Single-residue substitutions in a nanobody directed at a DUF4007 domain-containing protein

The target is a DUF4007 domain-containing protein from Pseudomonadota, and the sequence shown may be one domain of it: MTELRQALLTQLGFRFGINGPHAARTMMLDDLRVLMTNTQPQATRADYIAAVLDSNVLGKPTRKSRELALRHMATLYALEPLNPIFRALRRLWSLNEAAQPMLALSVALARDPLLRSTQAFVLAQPEGTPMPRNNLENFLNTSYPERFSPASLKSFAQNVAGTWTAAGLLQGRVRKFRSLPQIHPESIAMLLFLSFLEGRTGQRLFSSEWLSLFSVSQDELESLTSTASHRGLLVFMNAGGVKELRFPSYLRPEEEQIRQEVSHVV

The binder is a nanobody, a single antibody heavy-chain domain of 114 residues, and its starting sequence is: DVQLQESGGGLVQAGGSLRLSCAASGSTSSILIMGWWRQAPGKEREFVARIFSTGDIALADSVKGRFTISIDSAENTLALQMNRLKPEDTAVYYCFAFTLDTYWGQGTQVTVSS

Computed backbone of the complex, before any changes:
């Protein structure tokens, strides 16, 4: 990926780099649910800051722990209406509680390079495959050689496993196994939107790595996309085998210009 | 089962360049990471470079700006372009591939004379 492409995607709300929040925390799904319930859909960044720091909606015992939670969640989710990925998260969040784990995972993958690096490893495991902690630790050590102490690597592996478990791609408490996540029109809409932000259009939207999070046939994926379109989450048209997807009102005009530039950069 | 065959090692003067290749065969579609480690006489193996199947690259600090790693997915061939070589780059270079297990090549000798 070129530096120009990364800069454009960063303006659309993606994060890149050598570090990410999962070295220290999971995607904190339960805290995100509490924060979203205790703020209005049109909340500003200042409102999220006040909710965590002043009102202590997350119930943290010290101001320091409130500050750390805010920093982690703001890094991971933006908590900023000027960020188009966070706006999409807010748009879809309250429509179906069952979709929230995958919605949160989708944003975490878009914004945490460390978590993102584990996707291919998790998806390579067939359903039901045991996932002992050592396997993920070995993958992470191979991925980031000489970067983490043994203790830090263990913590990193626990956070990653916790996030994939919360999203339904792993299951179990102590002993974890590969599982298949539940699929909803809202999470399909988010994954297609992320593919759209990366400059994909038409049929190519469905072949992105975003949709590989679901282990479903092309026909089932298109059926779920049609359901999402019927519910007004996106516009999907399939005329004579020519597929078109649109995301009305997801982007401001200046953001749409950036997205169009992404489609012209390799 | 993945098999790895390195080539391209040899003798070169300081400041010179070499290109190592590693051809992968067998169950190559399951490879998630490929890369290089090296071992100098009397020292432990040290990391050189790796590339994810998604294209993300990491290089050891000692080789940044001098070495480039790439993969030809169509031929399942990993390459390491080594420029501005120094005597301290002298080592046996091992190709590796990671699936659920780690597979190693036999190694290729790189010798950089002063």
């Amino acid at each position: 990926m070129t530096e120009l492409r990364q800069a454009l995607l960063t303006q659309l709300g993606f994060r890149f780099g050598i570090n990410g929040p999962h070295a220290a925390r999971t995607m904190m799904l339960d805290d995100l649910r509490v924060l979203m319930t205790n703020t209005q859909p049109q909340a500003t960044r200042a409102d999220y800051i006040a909710a965590v720091l002043d009102s202590n909606v997350l119930g943290k015992p010290t101001r320091k722990s409130r500050e750390l939670a805010l920093r982690h969640m703001a890094t991971l989710y933006a908590l900023e209406p000027l960020n188009p990925i966070f706006r999409a998260l807010r748009r879809l969040w309250s429509l179906n509680e069952a979709a929230q784990p995958m919605l949160a995972l989708s944003v975490a993958l878009a914004r945490d390079p460390l978590l993102r690096s584990t996707q291919a490893f998790v998806l390579a495991q067939p359903e039901g495959t045991p996932m002992p902690r050592n396997n993920l630790e070995n993958f992470l050590n191979t991925s980031y050689p000489e970067r983490f102490s043994p203790a830090s690597l263990k913590s990193f592996a626990q956070n990653v496993a916790g996030t994939w478990t919360a999203a339904g791609l792993l299951q179990g408490r102590v002993r974890k196994f590969r599982s298949l996540p539940q699929i909803h029109p809202e999470s399909i809409a988010m994954l297609l939107f992320l593919s759209f932000l990366e400059g994909r259009t038409g049929q190519r939207l469905f072949s992105s790595e975003w949709l590989s999070l679901f282990s479903v046939s092309q026909d089932e994926l298109e059926s779920l996309t049609s359901t999402a379109s019927h519910r007004g989450l996106l516009v999907f048209m399939n005329a004579g085998g020519v597929k078109e997807l649109r995301f009305p009102s997801y982007l401001r005009p200046e953001e749409e210009q950036i997205r169009q530039e992404v489609s012209h950069v390799v | 089962d993945v098999q790895l065959q390195e080539s391209g090692g040899g003798l070169v003067q300081a400041g010179g360049s070499l290109r190592l290749s590693c051809a992968a065969s067998g169950s190559t579609s399951s490879i998630l990471i490929m890369g290089w480690w090296r071992q100098a006489p009397g020292k432990e193996r040290e990391f050189v470079a790796r590339i994810f199947s998604t294209g993300d690259i990491a290089l050891a600090d000692s080789v940044k700006g001098r070495f480039t790693i790439s993969i030809d997915s169509a031929e399942n061939t990993l390459a390491l372009q080594m420029n501005r070589l120094k005597p301290e780059d002298t080592a046996v270079y091992y190709c590796f591939a990671f699936t659920l297990d780690t597979y190693w090549g036999q190694g290729t000798q790189v010798t950089v004379s002063s």

Residues of both chains are numbered sequentially along the sequences shown, so the binder's numbers do not follow an antibody numbering scheme. All the structures and binding outcomes discussed here come from computation; none has been measured.

The site on the target is largely helical. A120, F121 and A124 lie in helical segments, as do N135, N138, F139, T142 and S143, while Q125, T129, P130, M131, P145 and E146 lie in loops. The surface is therefore mixed: two aromatic rings, F121 and F139, among small residues and polar ones.

The starting nanobody meets this surface with mostly hydrophobic side chains. In CDR1, L32 lies against A120, F121 and F139 of the target, and I33 against F139, T142 and S143. From the framework, F47 touches P145. In CDR2, F52 contacts S117 and S143, and the side chain of R50 hydrogen-bonds to the backbone of S143. In CDR3, F96 meets T142, F98 spans F121, F139 and T142, and L100 rests on F121. Each candidate below changes one binder residue and is compared with the parent sequence, meaning the best sequence reached by that point.

The first candidate carries F98N, in CDR3. If the binder is given this substitution, it will likely bind the target far worse. In the parent sequence, F98 packs against F121, F139 and T142 of the target. With N98 the model no longer settles on a dependable placement of the binder, so no new contacts can be read. A plausible reason is that a small polar amide cannot replace a large hydrophobic ring between two target phenylalanines. The starting sequence remains the parent.

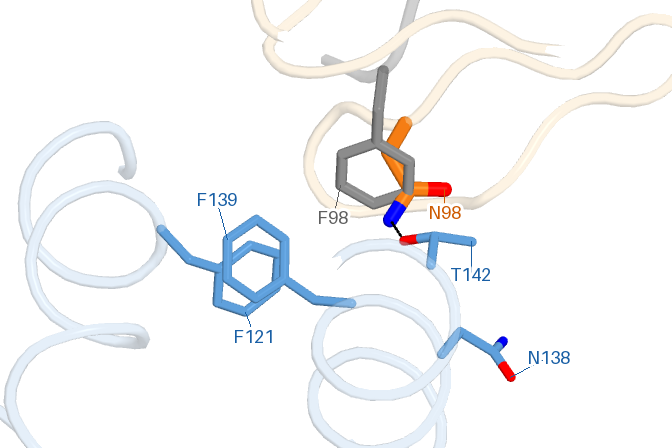
Close-up of F98N, with the old side chain in gray, the new one in orange and target residues F121, N138, F139 and T142 in blue. Throughout, dashed lines are the polar contacts of just the one model drawn; only those that persist from model to model count as bonds in the text.

The next candidate is L32I, in CDR1. Against the parent sequence, L32I is predicted to leave the binder a poorer one. L32 touches A120, F121 and F139 of the target; I32 keeps F121, reaches A124, and gives up A120 and F139. Elsewhere, F52 gains F139 but loses S117, L100 gains Q125, and I33 loses S143. Isoleucine is as hydrophobic as leucine but branches closer to the backbone, so the difference probably lies in shape rather than polarity. The parent is unchanged.

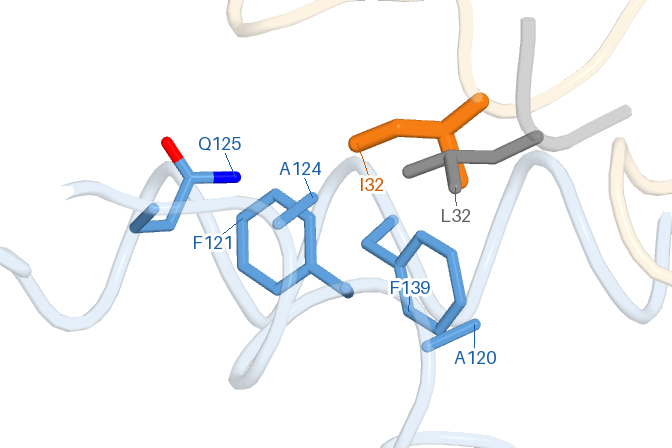
Close-up of L32I, with target residues A120, F121, A124, Q125 and F139 drawn.

I33Q alters the neighboring CDR1 residue. The sequence containing I33Q is predicted to bind the target much more loosely. I33 sits against F139, T142 and S143 of the target, a patch that is part aromatic and part hydroxyl-bearing. Once glutamine is introduced, the prediction offers no reliable arrangement of the two proteins. The likely cost is burying a polar amide where a hydrophobic side chain had faced F139. I33 is retained.

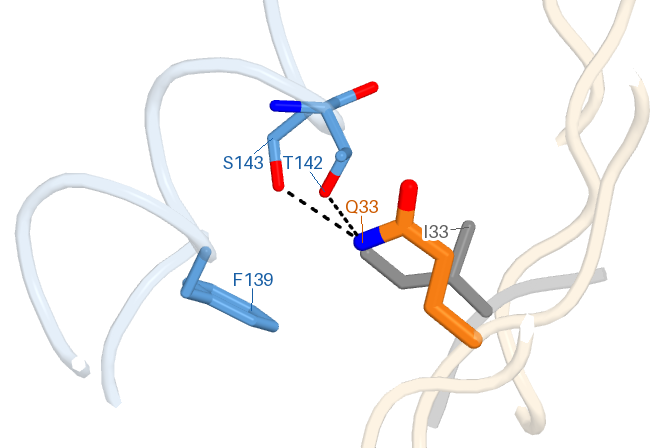
Close-up of I33Q, with target residues F139, T142 and S143 drawn.

L32W returns to CDR1 position 32 with a much larger side chain. So, the L32W variant versus the parent sequence: the variant is predicted to bind far weaker. L32 contacts A120, F121 and F139 of the target, whereas the tryptophan variant has no trustworthy modelled interface to set beside it. Tryptophan is hydrophobic, so lost greasiness is an unlikely cause; its bulk may be too great for the space leucine occupies. The starting sequence is still the one to beat.

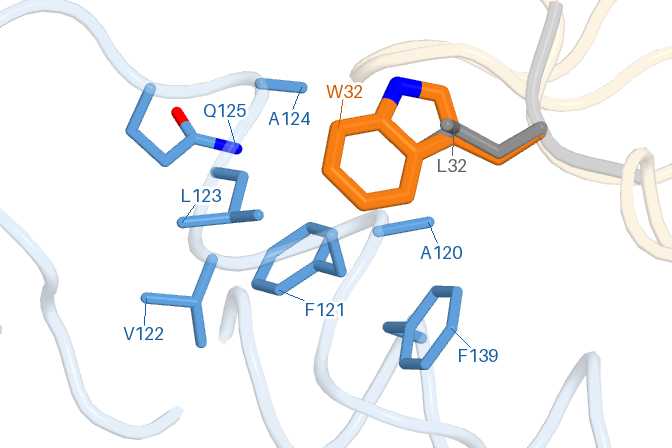
Close-up of L32W, with the variant laid onto the earlier design's pose and target residues A120, F121, V122, L123, A124, Q125 and F139 drawn.

L32F puts a smaller aromatic ring at the same position. After L32F, the binder likely binds much more loosely. The leucine's contacts with A120, F121 and F139 of the target are again the reference, and again the variant's position on the target cannot be modelled with confidence. Phenylalanine is smaller than tryptophan but still bulkier than leucine, so size may be the difficulty here too. L32 stays in place.

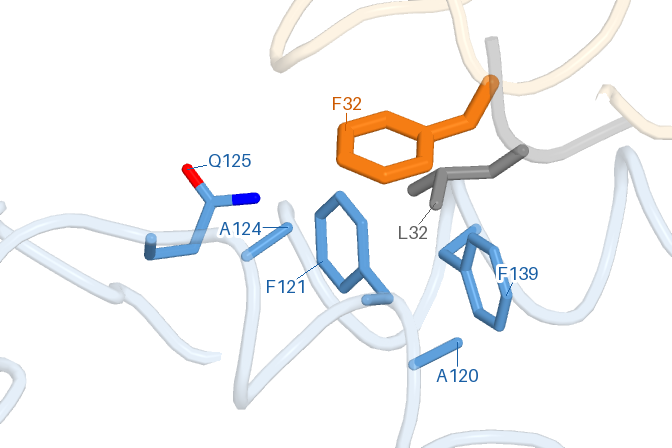
Close-up of L32F, with target residues A120, F121, A124, Q125 and F139 drawn.

T99K lies in CDR3, between F98 and L100. Of the two, the parent sequence and the T99K variant, the better binder of the target is predicted to be the variant, by a large margin. T99 has no steady contact with the target, and K99 only grazes F121 and Q125. Other residues shift: R50 adds a hydrogen bond to the backbone of T142, F52 gains F139, and A58 gains P145, while I33 loses S143, F52 loses S117 and F98 loses T142. Lysine is longer than threonine and positively charged, but these contacts do not account for so large a gain. T99K is carried forward into the parent sequence.

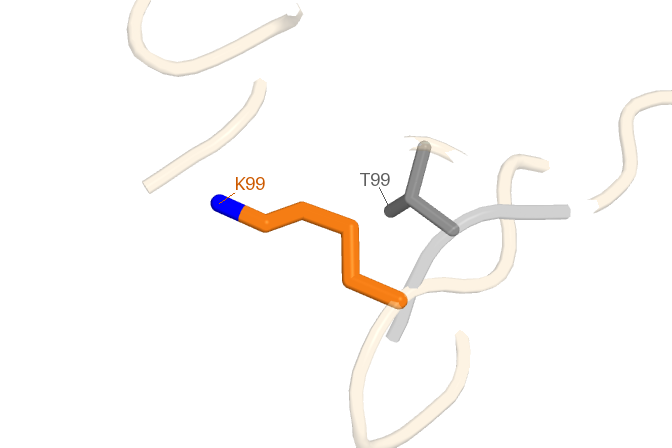
Close-up of T99K, in which no target residue is close enough to be drawn.

F98R tests a charged side chain at CDR3 position 98, now beside K99. If the binder is given F98R, it will likely bind the target far worse. In this parent, F98 packs against F121, N138 and F139 of the target. The arginine variant yields no binding arrangement that can be trusted. Arginine is long enough to span some distance, but its positive charge is probably poorly suited to a position facing two aromatic residues in a largely hydrophobic contact. The parent keeps F98 and K99.

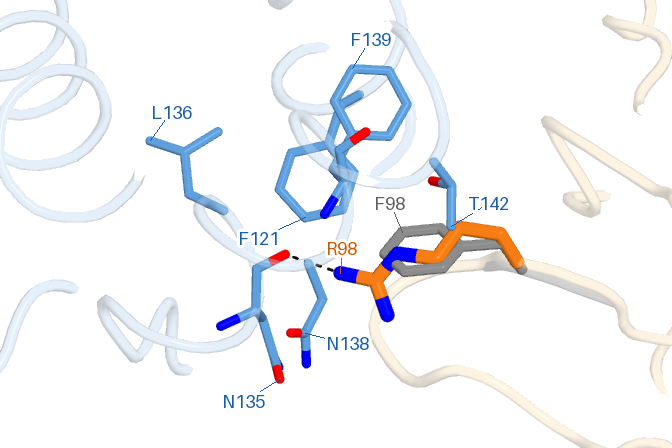
Close-up of F98R, with target residues F121, N135, L136, N138, F139 and T142 drawn.

L100F changes a CDR3 residue near the end of the loop. Against the parent sequence, L100F is predicted to leave the binder a poorer one. L100 packs on F121, Q125 and N135 of the target, and its backbone hydrogen-bonds to N135. F100 keeps that backbone bond and the contact with Q125, but it exchanges F121 and N135 for A124 and P126. The larger ring seems to settle on different neighbors, and losing F121 may contribute to the decline. The parent retains L100.

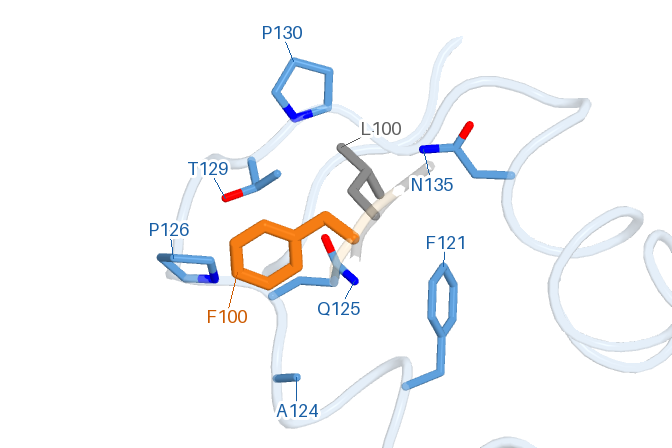
Close-up of L100F, with target residues F121, A124, Q125, P126, T129, P130 and N135 drawn.

A58L enlarges a small side chain in CDR2. The sequence containing A58L is predicted to bind the target more tightly. A58 rests on P145 of the target; L58 makes only light contact with S143 and P145. Around it, L32 exchanges A124 for F139, I33 regains S143 and W37 gains P145, while R50 loses its bond to the backbone of T142 and F52 loses F139. Leucine offers more hydrophobic surface near the proline, which may help, although its own contacts are too slight to explain the gain firmly. A58L joins T99K in the parent sequence.

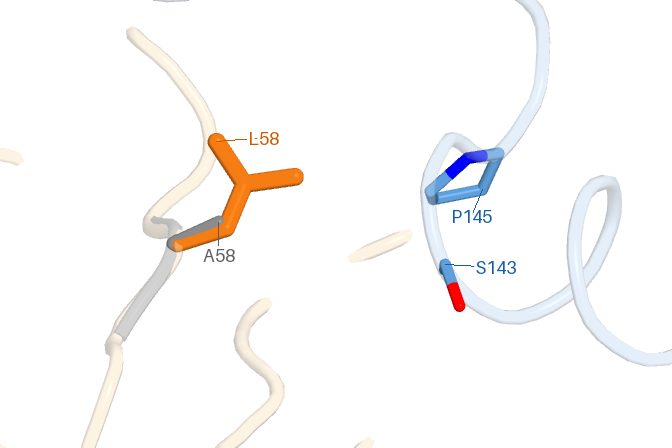
Close-up of A58L, with the old binder laid onto the new pose and target residues S143 and P145 drawn.

L32F appears again, this time alongside K99 and L58. So, the L32F variant versus the parent sequence: the variant is predicted to bind weaker. L32 touches A120, F121 and F139 of the target, and F32 keeps all three while adding A124. The variant now has a readable interface, unlike the same substitution in the starting sequence, yet its extra contact brings no predicted benefit. The contacts do not show why. L32 remains.

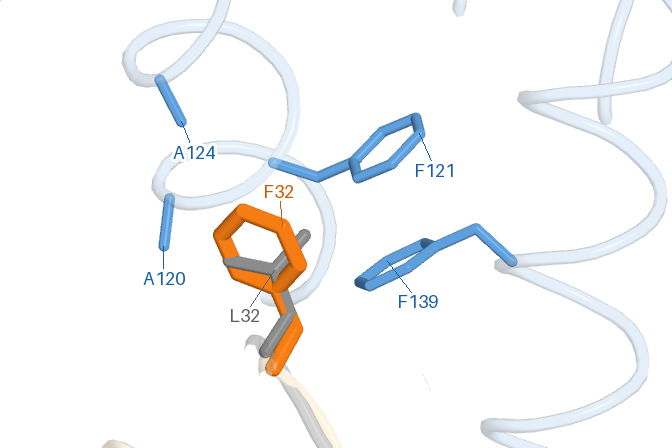
Close-up of L32F in the later parent sequence, with target residues A120, F121, A124 and F139 drawn.

R50Q removes a positive charge from CDR2. After R50Q, the binder likely binds much more loosely. The side chain of R50 hydrogen-bonds to the backbone of S143 on the target. Glutamine can also form hydrogen bonds, but it is shorter and uncharged, and the model finds no convincing placement for the variant. The loss of reach, charge or both is the likely cause, and this single substitution cannot separate them. R50 is kept.

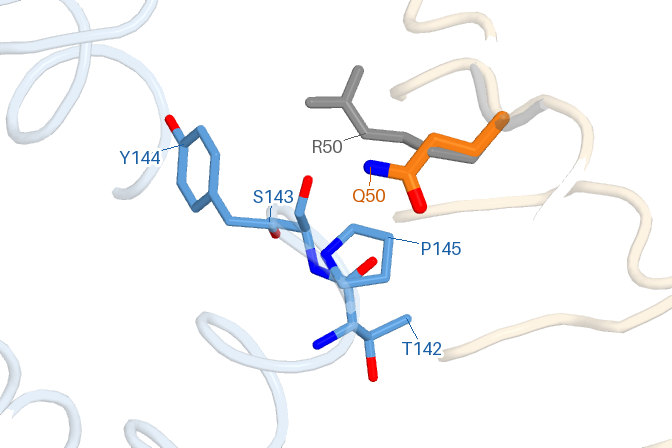
Close-up of R50Q, with the variant laid onto the earlier design's pose and target residues T142, S143, Y144 and P145 drawn.

L100W places a large aromatic side chain at CDR3 position 100. Of the two, the parent sequence and the L100W variant, the better binder of the target is predicted to be neither; they come out about the same. L100 packs on F121 of the target, and W100 holds that contact while adding Q125. Keeping F121 may be what lets the larger side chain be tolerated, though the added contact earns no clear advantage. The parent sequence continues with L100.

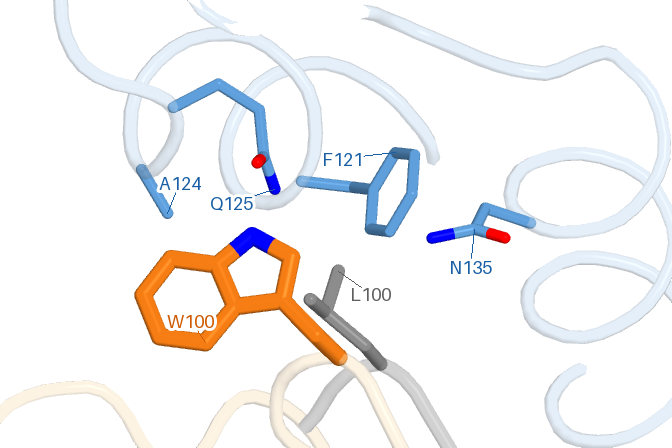
Close-up of L100W, with target residues F121, A124, Q125 and N135 drawn.

F98L replaces the CDR3 phenylalanine with a smaller hydrophobic residue. If the binder is given F98L, it will likely bind the target better. F98 contacts F121, N138, F139 and T142 of the target; L98 keeps all but N138. Nearby, L100 gains Q125 and a backbone hydrogen bond to N135, and L32 exchanges F139 for A124, while I33 loses S143 and W37 loses P145. Leucine remains hydrophobic against F121 and F139, and its smaller size may let the loop sit more favorably. F98L is carried forward with T99K and A58L.

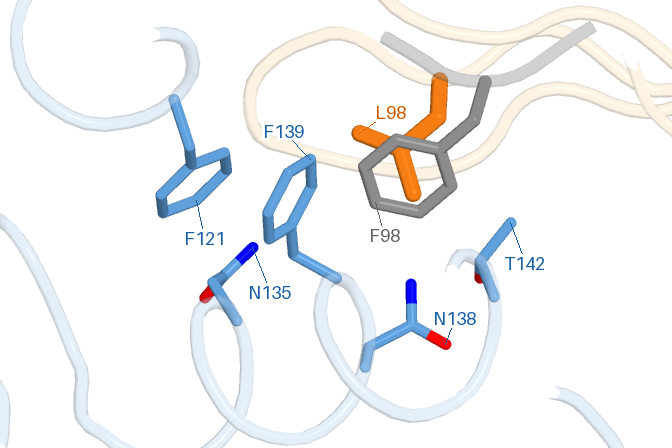
Close-up of F98L, with target residues F121, N135, N138, F139 and T142 drawn.

L98N puts asparagine at the same position, now in place of leucine. Against the parent sequence, L98N is predicted to leave the binder a far poorer one. L98 packs on F121, F139 and T142 of the target, and N98 merely skims the same three residues. L32 regains F139 and the backbone of F47 forms a hydrogen bond to E146, but T102 loses its hydrogen bond to N138. Asparagine is close to leucine in size, so its polarity is the more likely problem. The parent keeps L98.

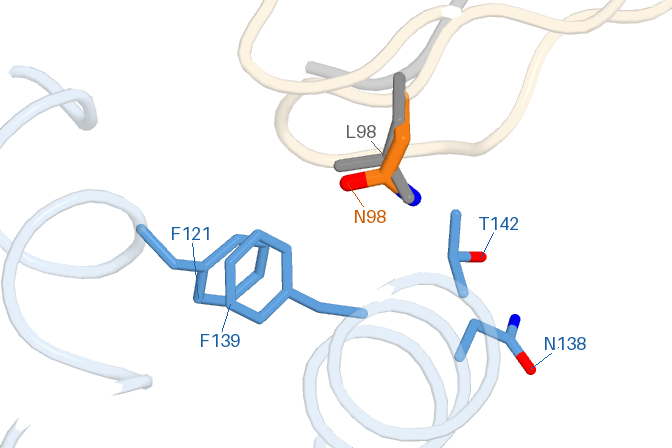
Close-up of L98N, with target residues F121, N138, F139 and T142 drawn.

The best sequence overall therefore differs from the start by T99K, A58L and F98L, and is predicted to be a far better binder: DVQLQESGGGLVQAGGSLRLSCAASGSTSSILIMGWWRQAPGKEREFVARIFSTGDILLADSVKGRFTISIDSAENTLALQMNRLKPEDTAVYYCFALKLDTYWGQGTQVTVSS

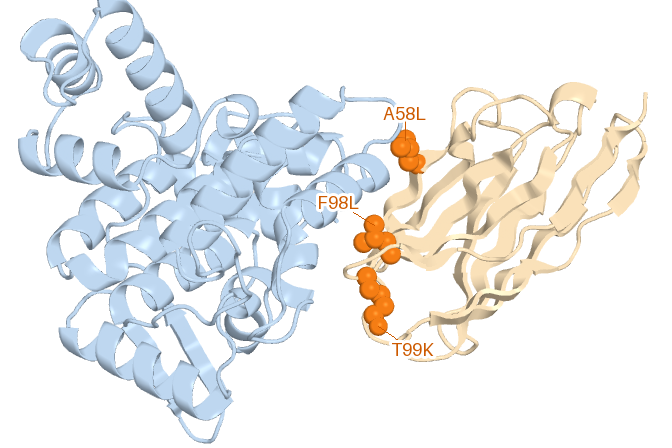
The whole final complex, with the target in pale blue, the binder in pale orange and the side chains that differ from the start shown as orange spheres.

In this final model, CDR3 carries much of the interface. L98 covers F121, F139 and T142 of the target, L100 packs on F121, Q125 and N135 and hydrogen-bonds to N135 through its backbone, and D101 and T102 hydrogen-bond to N135 and N138. L32 and I33 extend the hydrophobic surface from CDR1, while R50 holds the backbone of S143.

The predictions favor a binder that meets F121 and F139 with hydrophobic side chains of the right size. Position 98 needs a hydrophobic residue, with leucine preferred to phenylalanine; asparagine and arginine are to be avoided. Position 32 favors leucine over isoleucine, phenylalanine and tryptophan, so hydrophobicity alone is not enough. Position 33 favors isoleucine over glutamine, the only alternative tried. At position 100, leucine and tryptophan are predicted to serve about equally well, and phenylalanine less well. Position 50 favors arginine, whose side chain reaches the backbone of S143, over glutamine. At the edge of the site, leucine is favored over alanine at position 58, near P145. Lysine is strongly favored over threonine at position 99, but the reason remains open, so that preference is safer to keep than to generalize into a rule about charge.